# Substitutions in a minibinder against a nucleotidyltransferase domain protein

The target is a bacterial polymerase beta nucleotidyltransferase domain-containing protein.

Target sequence: MNDAAIREYHARRDRELRQEREALRLEVLESAREAIRRSAPLFPAIRAVYLFGSLLKPERFRPDSDVDVAIDCDDIEVETPFCRKLEEALERDVDLRPRIGAVARAVEQGGELCHEREIPGP

Starting binder sequence: GPEELTEEEANAAFLLVRKARKLAKGRSPAEARRRIRRALSEEQIELLRRYAEQAGWRLALEVIEILEQ

Predicted starting complex, target first:
């Protein structure tokens, strides 16, 4: 195997790994959106739910990455049961944090709103 | 009934799963088991087992596998 063939083998393997990670990221992202859409309405105290972090950044999500979720919520006791429903649906760790301080800044820089509480109509 | 977890019990078990997974991270199965058994009481391990079986949740079942090798 000559030097050019060795370089091409490594380049192709690197591309395949990046493609696999990107496919995983997109799959988990859609699953996370759906899990939030289904679960958040069960908790009226939740005003809004955002995804942020590596899940939203091309080629940044790894198989062992947590799903980063930020929440605006009127009742802190909702966080545990909501996080439980998300982890059960996604079968992976969810890092659920209030959207304050550094988390608020991270969401502002690149977050995605996935759920917002509906205001009752007139 | 007494075999079905309440929401409070399920939430408590969920937190135990998260704690156990943190203790196991980066460790061999034998060391993970020792660390988890040192941190959780027998009552807590039983609650975790009930939760894992009831929910059929992969992450919780993995913790049980570590504990029961």
């Amino acid at each position: 195997m000559n030097d050019a063939a060795i370089r091409e083998y490594h380049a192709r393997r690197d591309r395949e790994l990046r493609q696999e990670r990107e496919a995983l990221r997109l799959e988990v992202l859609e699953s996370a959106r759906e899990a939030i859409r289904r679960s958040a309405p069960l908790f009226p105290a939740i005003r809004a739910v955002y995804l942020f972090g590596s899940l939203l950044k091309p080629e940044r999500f790894r198989p062992d990455s947590d799903v980063d979720v930020a929440i605006d919520c009127d009742d802190i006791e909702v966080e545990t049961p909501f996080c439980r429903k998300l982890e059960e649906a996604l079968e992976r760790d969810v890092d659920l944090r209030p959207r304050i301080g550094a988390v608020a800044r991270a969401v502002e820089q690149g977050g995605e709103l996935c759920h917002e509480r509906e205001i009752p109509g007139p | 009934g007494p075999e079905e977890l309440t929401e409070e019990e399920a939430n408590a078990a969920f937190l135990l799963v998260r704690k156990a997974r943190k203790l196991a991270k980066g460790r061999s199965p034998a060391e993970a088991r020792r660390r988890i058994r040192r941190a959780l009481s027998e009552e807590q391990i039983e609650l975790l087992r009930r939760y894992a079986e009831q929910a059929g949740w992969r992450l919780a079942l993995e913790v049980i596998e570590i504990l029961e090798q």

All structures and binding effects described here are predicted by computation, and none is measured in a laboratory.

## Round 1: F14Q

How does the F14Q variant bind compared with the starting design, the first incumbent?

Result: It is predicted to bind far more weakly. Binder F14, on helix 1, rests against target C83, R84 and E87. With glutamine there, no reliable bound arrangement emerges, suggesting that a flexible polar side chain cannot replace the ring's packing.

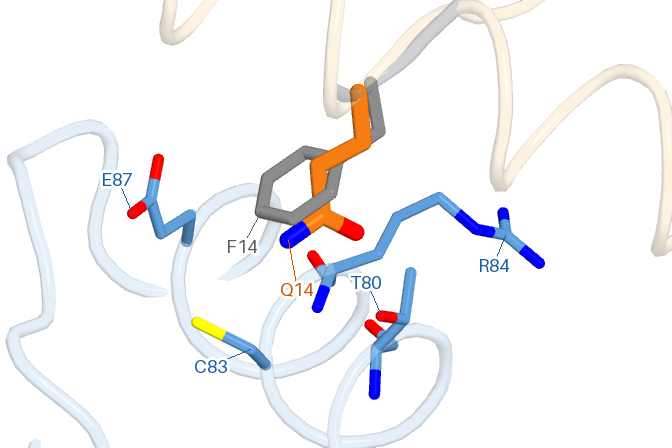
F14Q overlaid on the incumbent's pose, with the old side chain gray, the new one orange and target T80, C83, R84 and E87 blue. Here and below, any dashes link polar atoms that lie close in one sampled model; a bond that most other predictions lack is treated as absent in the text.

## Round 2: E7R

What effect does E7R have on affinity for the target?

Result: Predicted affinity falls sharply, so E7 stays. This helix 1 glutamate forms a salt bridge with target R84, whereas the variant cannot be placed with confidence. Turning an attractive pair into two positive charges is the likely cause.

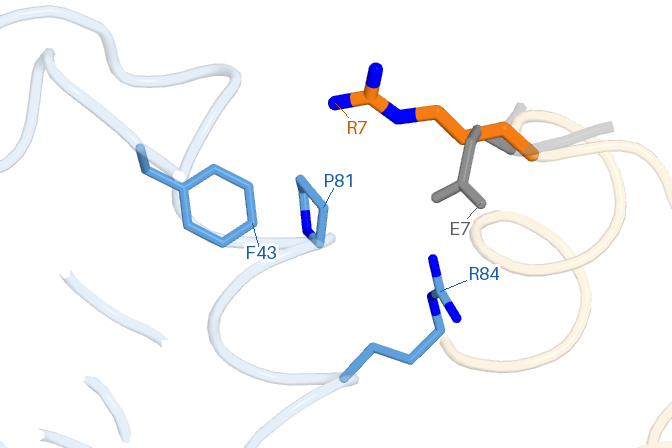
E7R with target F43, P81 and R84.

## Round 3: A55E

Would A55E be a gain or a loss for binding?

Result: A predicted loss, and the incumbent stands. Binder A55, on helix 3, only grazes target E88. Glutamate brings a second negative charge close to that residue, and the two probably repel.

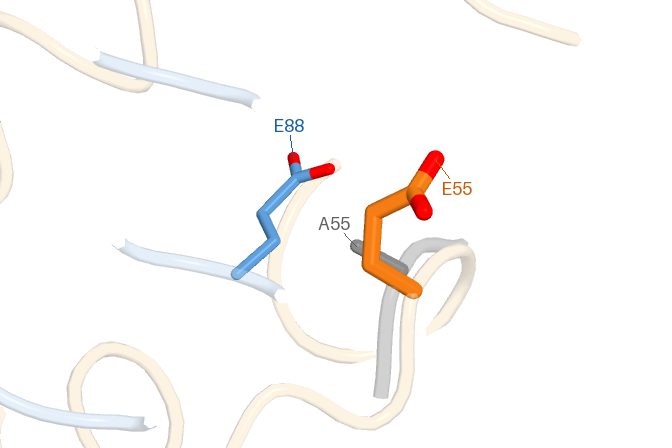
A55E with target E88.

## Round 4: A10Y

A10Y: keep or toss?

Result: Toss; modelled binding worsens greatly. Both alanine and tyrosine at this helix 1 position lie against target R84, but in the variant, binder Y51 loses its own packing on R84. The added ring may crowd a space that suits a small residue.

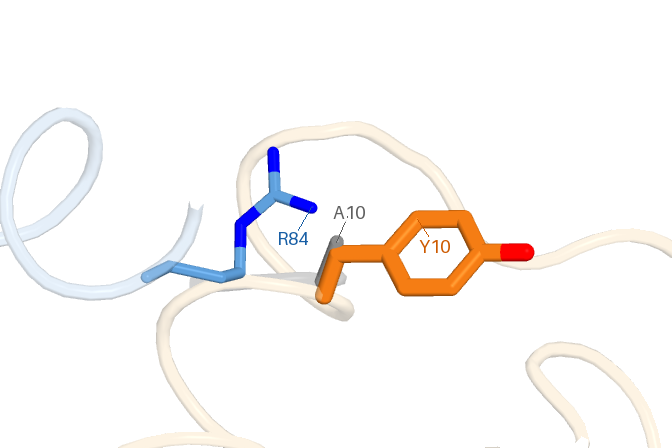
A10Y with target R84.

## Round 5: R21H

How does R21H fare against the incumbent?

Result: It is expected to underperform by a wide margin and is dropped. Binder R21, on helix 1, forms a salt bridge with target D93. Histidine holds no lasting target contact, plausibly because it is shorter and mostly uncharged.

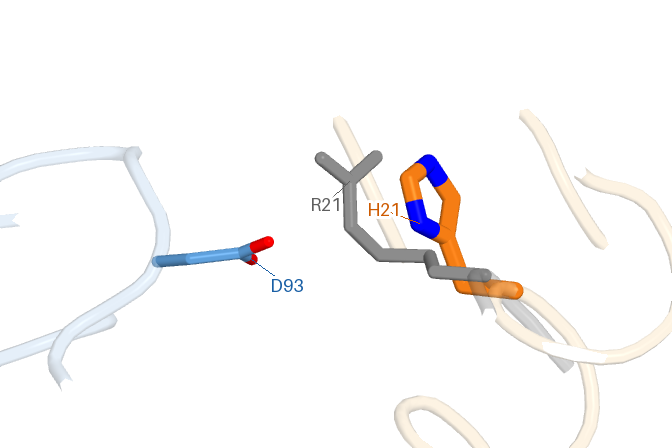
R21H with target D93.

## Round 6: N11Y

How does the N11Y variant bind compared with the incumbent?

Result: Its computed binding is much weaker, so N11 remains. From helix 1, the asparagine nestles against target T80 and P81 and hydrogen-bonds to R84. The tyrosine variant finds no dependable binding position, perhaps because the ring is too large for this spot.

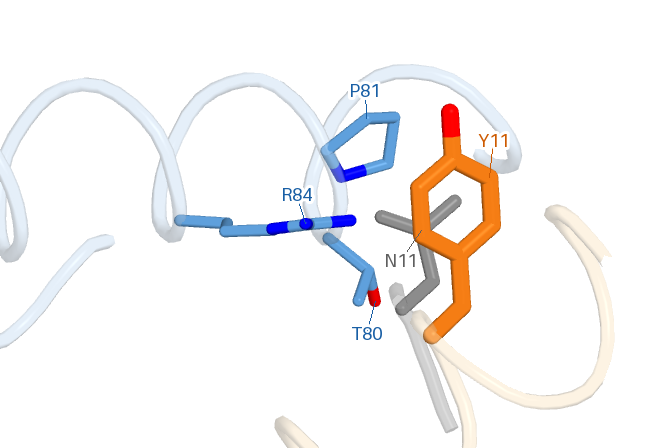
N11Y with target T80, P81 and R84.

## Round 7: W57K

What does W57K do to affinity?

Result: Predicted affinity increases, and the variant becomes the incumbent. Binder W57, in the loop before helix 4, lies across target E87, E88 and E91 and hydrogen-bonds to the E87 backbone. Lysine trades these contacts for packing and a salt bridge with E88. The charge pairing may help, as may removing the bulky indole.

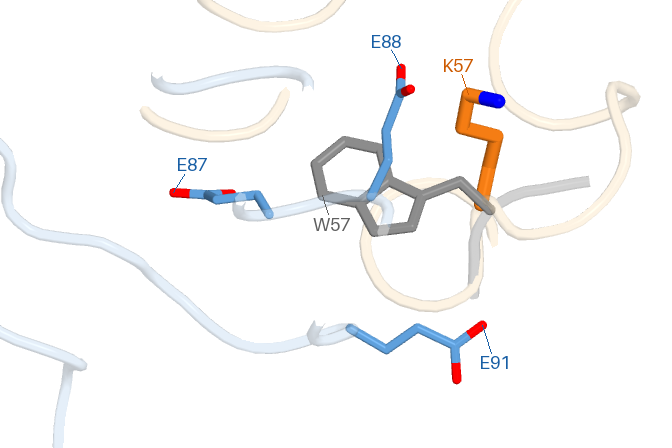
W57K with target E87, E88 and E91.

## Round 8: R18K

Is R18K a gain or a loss for binding?

Result: A predicted gain, carried forward alongside K57. In the incumbent, R18 on helix 1 only brushes target C83, E87 and V94. Lysine forms a salt bridge with E87 and a hydrogen bond to the V94 backbone, both of which arginine makes in the starting design. Recovering them seems to outweigh a lost contact between binder F14 and target T80.

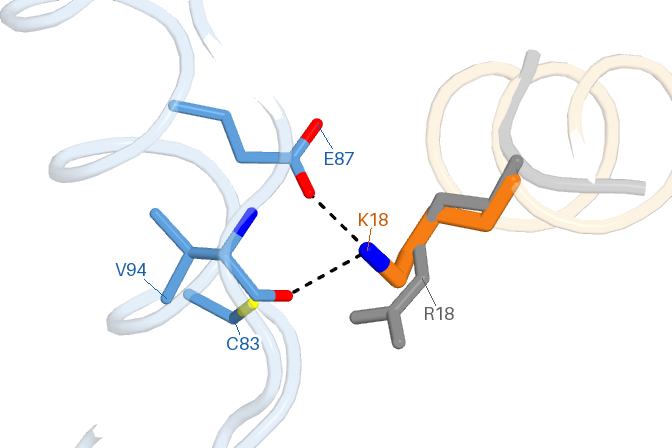
R18K with target C83, E87 and V94.

## Round 9: R58K

R58K: keep or toss, as far as binding goes?

Result: Either; modelled binding is about the same, and the incumbent retains R58. At this helix 4 position, both residues lean on target E91, so one long, positive side chain apparently serves as well as the other.

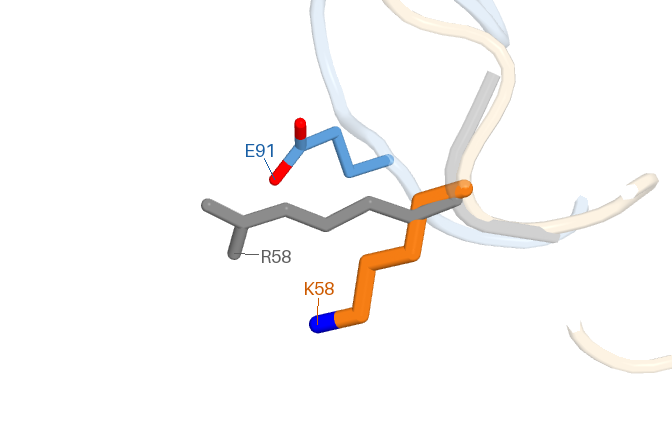
R58K with target E91.

## Round 10: K57F

How does K57F measure up to the incumbent?

Result: It is expected to outperform the incumbent and takes its place, with K18 retained. The binder loop gives up its salt bridge to target E88, but phenylalanine spreads over E87, E88 and E91, and binder R58 gains a backbone hydrogen bond to target E91.

A positive charge therefore seems unnecessary here. Glutamates have nonpolar stems that a ring can cover, and phenylalanine may fit them more comfortably than the larger tryptophan, although the two rings are not compared directly.

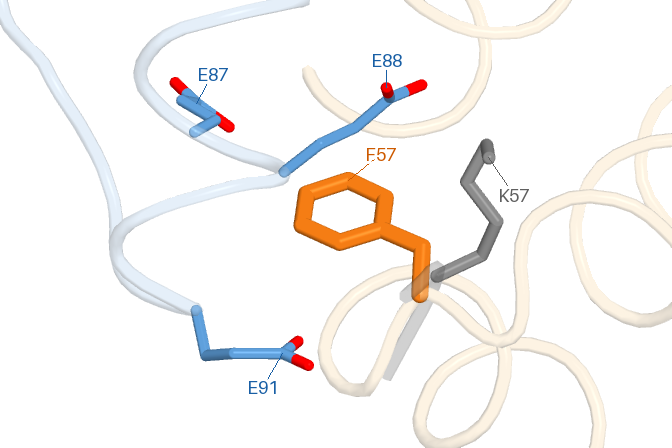
K57F with target E87, E88 and E91.

## Round 11: R21L

How tightly does the R21L variant bind relative to the incumbent?

Result: Far less tightly, by prediction, so R21 stays. Leucine loses the salt bridge to target D93 and makes no stable contact of its own, while binder L59 loses its packing on target E91. Binder K18 now pairs with D93, apparently without compensating. As with histidine, the missing long, positive side chain is the likely problem.

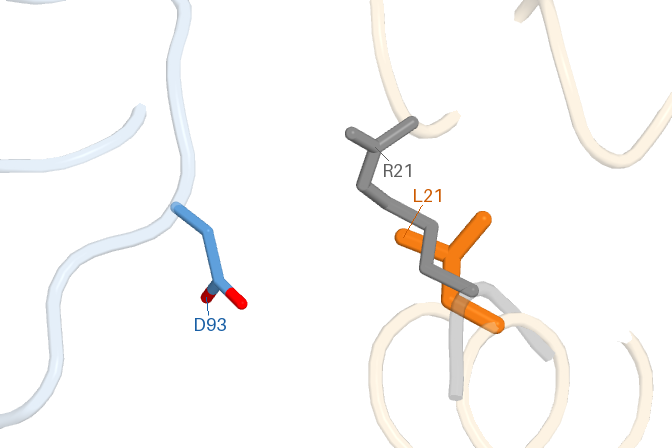
R21L with target D93.

## Round 12: N11D

How does N11D affect affinity?

Result: There is no discernible effect on predicted affinity, and N11 is retained. Aspartate preserves the packing against target T80 and P81 and turns the hydrogen bond with R84 into a salt bridge. Taken with N11Y, this suggests that size matters more here than charge.

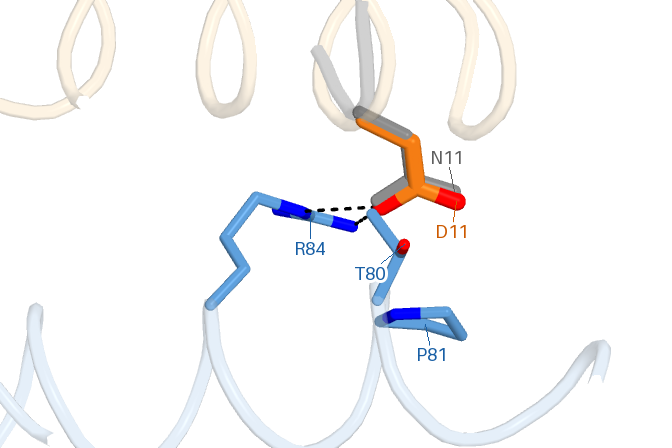
N11D with target T80, P81 and R84.

## Round 13: F14I

Would binding gain or lose from F14I?

Result: A large loss is predicted, and the incumbent stands. Phenylalanine covers target C83, R84 and E87, but isoleucine yields no convincing complex. Hydrophobicity alone appears insufficient, and a side chain that branches next to the backbone may fit poorly.

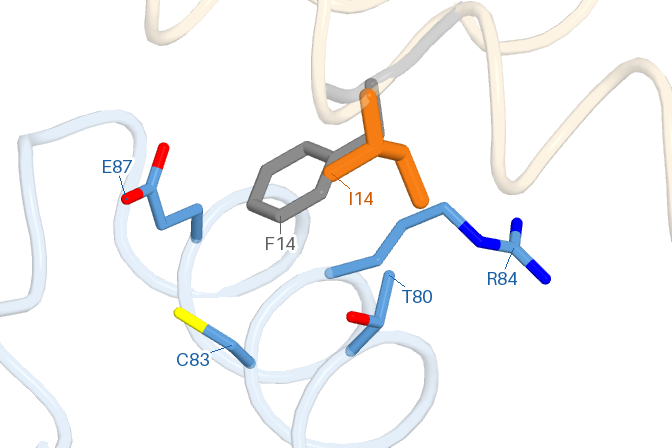
F14I overlaid on the incumbent's pose, with target T80, C83, R84 and E87.

## Round 14: F14Y

F14Y: one to keep or one to toss?

Result: Toss; computed binding worsens. Tyrosine keeps the contacts with target C83, R84 and E87, reaches T80 and hydrogen-bonds to E87. Binder K18 gains packing on target E87 and a salt bridge with D93 but loses its bond to the V94 backbone, and binder L59 no longer rests on target E91. Accommodating the hydroxyl may cost more than the new contacts return.

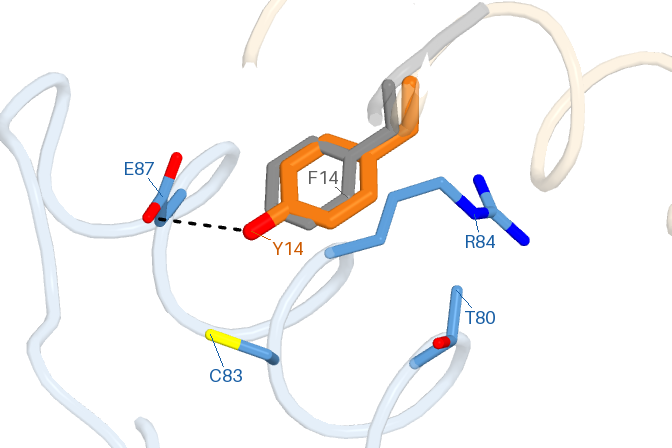
F14Y with target T80, C83, R84 and E87.

## Round 15: L59Q

How does L59Q perform against the incumbent?

Result: It is expected to underperform and is set aside. Binder L59, on helix 4, sits against target E91, R92 and D93. Glutamine still touches E91 and R92 and adds a hydrogen bond to the R92 backbone, but loses D93. That bond may not repay the cost of drawing an amide out of water.

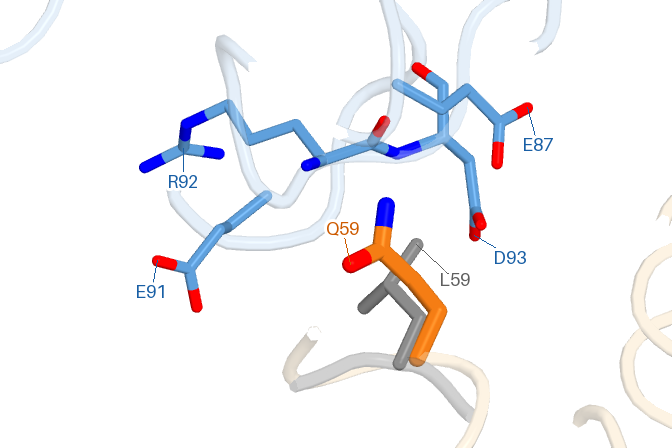
L59Q with target E87, E91, R92 and D93.

## Round 16: F14L

How does the F14L variant bind compared with the incumbent?

Result: It is predicted to bind more weakly, so F14 stays. Leucine meets the same target residues, C83, R84 and E87, so the contacts alone do not explain the drop. A flat ring may simply cover them more closely.

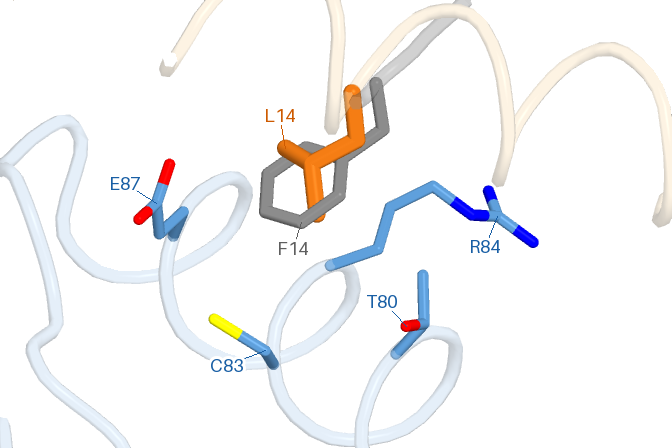
F14L with target T80, C83, R84 and E87.

## The final design

The best design carries R18K and W57F, the latter reached by way of lysine. It is predicted to bind far better than the starting design, with a confidently modelled interface.

Final binder sequence: GPEELTEEEANAAFLLVKKARKLAKGRSPAEARRRIRRALSEEQIELLRRYAEQAGFRLALEVIEILEQ

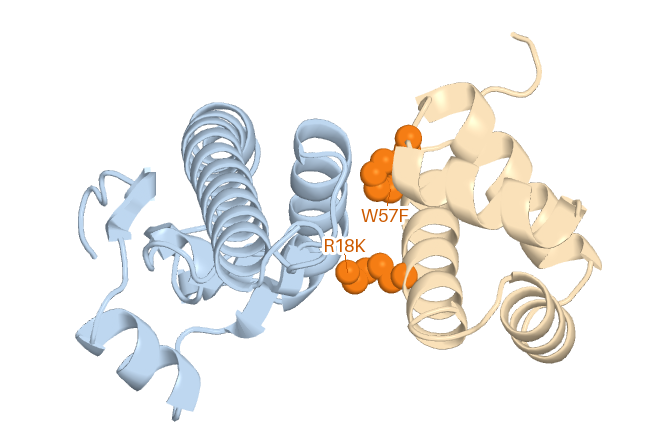
The final complex, with the target pale blue, the binder pale orange and the substituted side chains K18 and F57 as orange spheres.

## What this target wants from a binder

Along binder helix 1, the predictions favor matched charges: E7 for target R84, K18 for target E87 and the V94 backbone, and R21 for target D93. Between them, they favor a small residue at position 10, asparagine or aspartate at 11, and phenylalanine at 14, where glutamine, isoleucine, tyrosine and leucine all fall short.

In the binder's loop and helix 4, they favor F57 across the target's glutamates, arginine or lysine at 58 beside target E91, and a nonpolar leucine at 59 against the target's E91–D93 loop.

They argue against placing like charges near target R84 or E88, putting bulky rings at binder positions 10 or 11, and giving up the R21 salt bridge. An added hydrogen bond, as in F14Y or L59Q, need not improve predicted binding when other contacts are lost with it.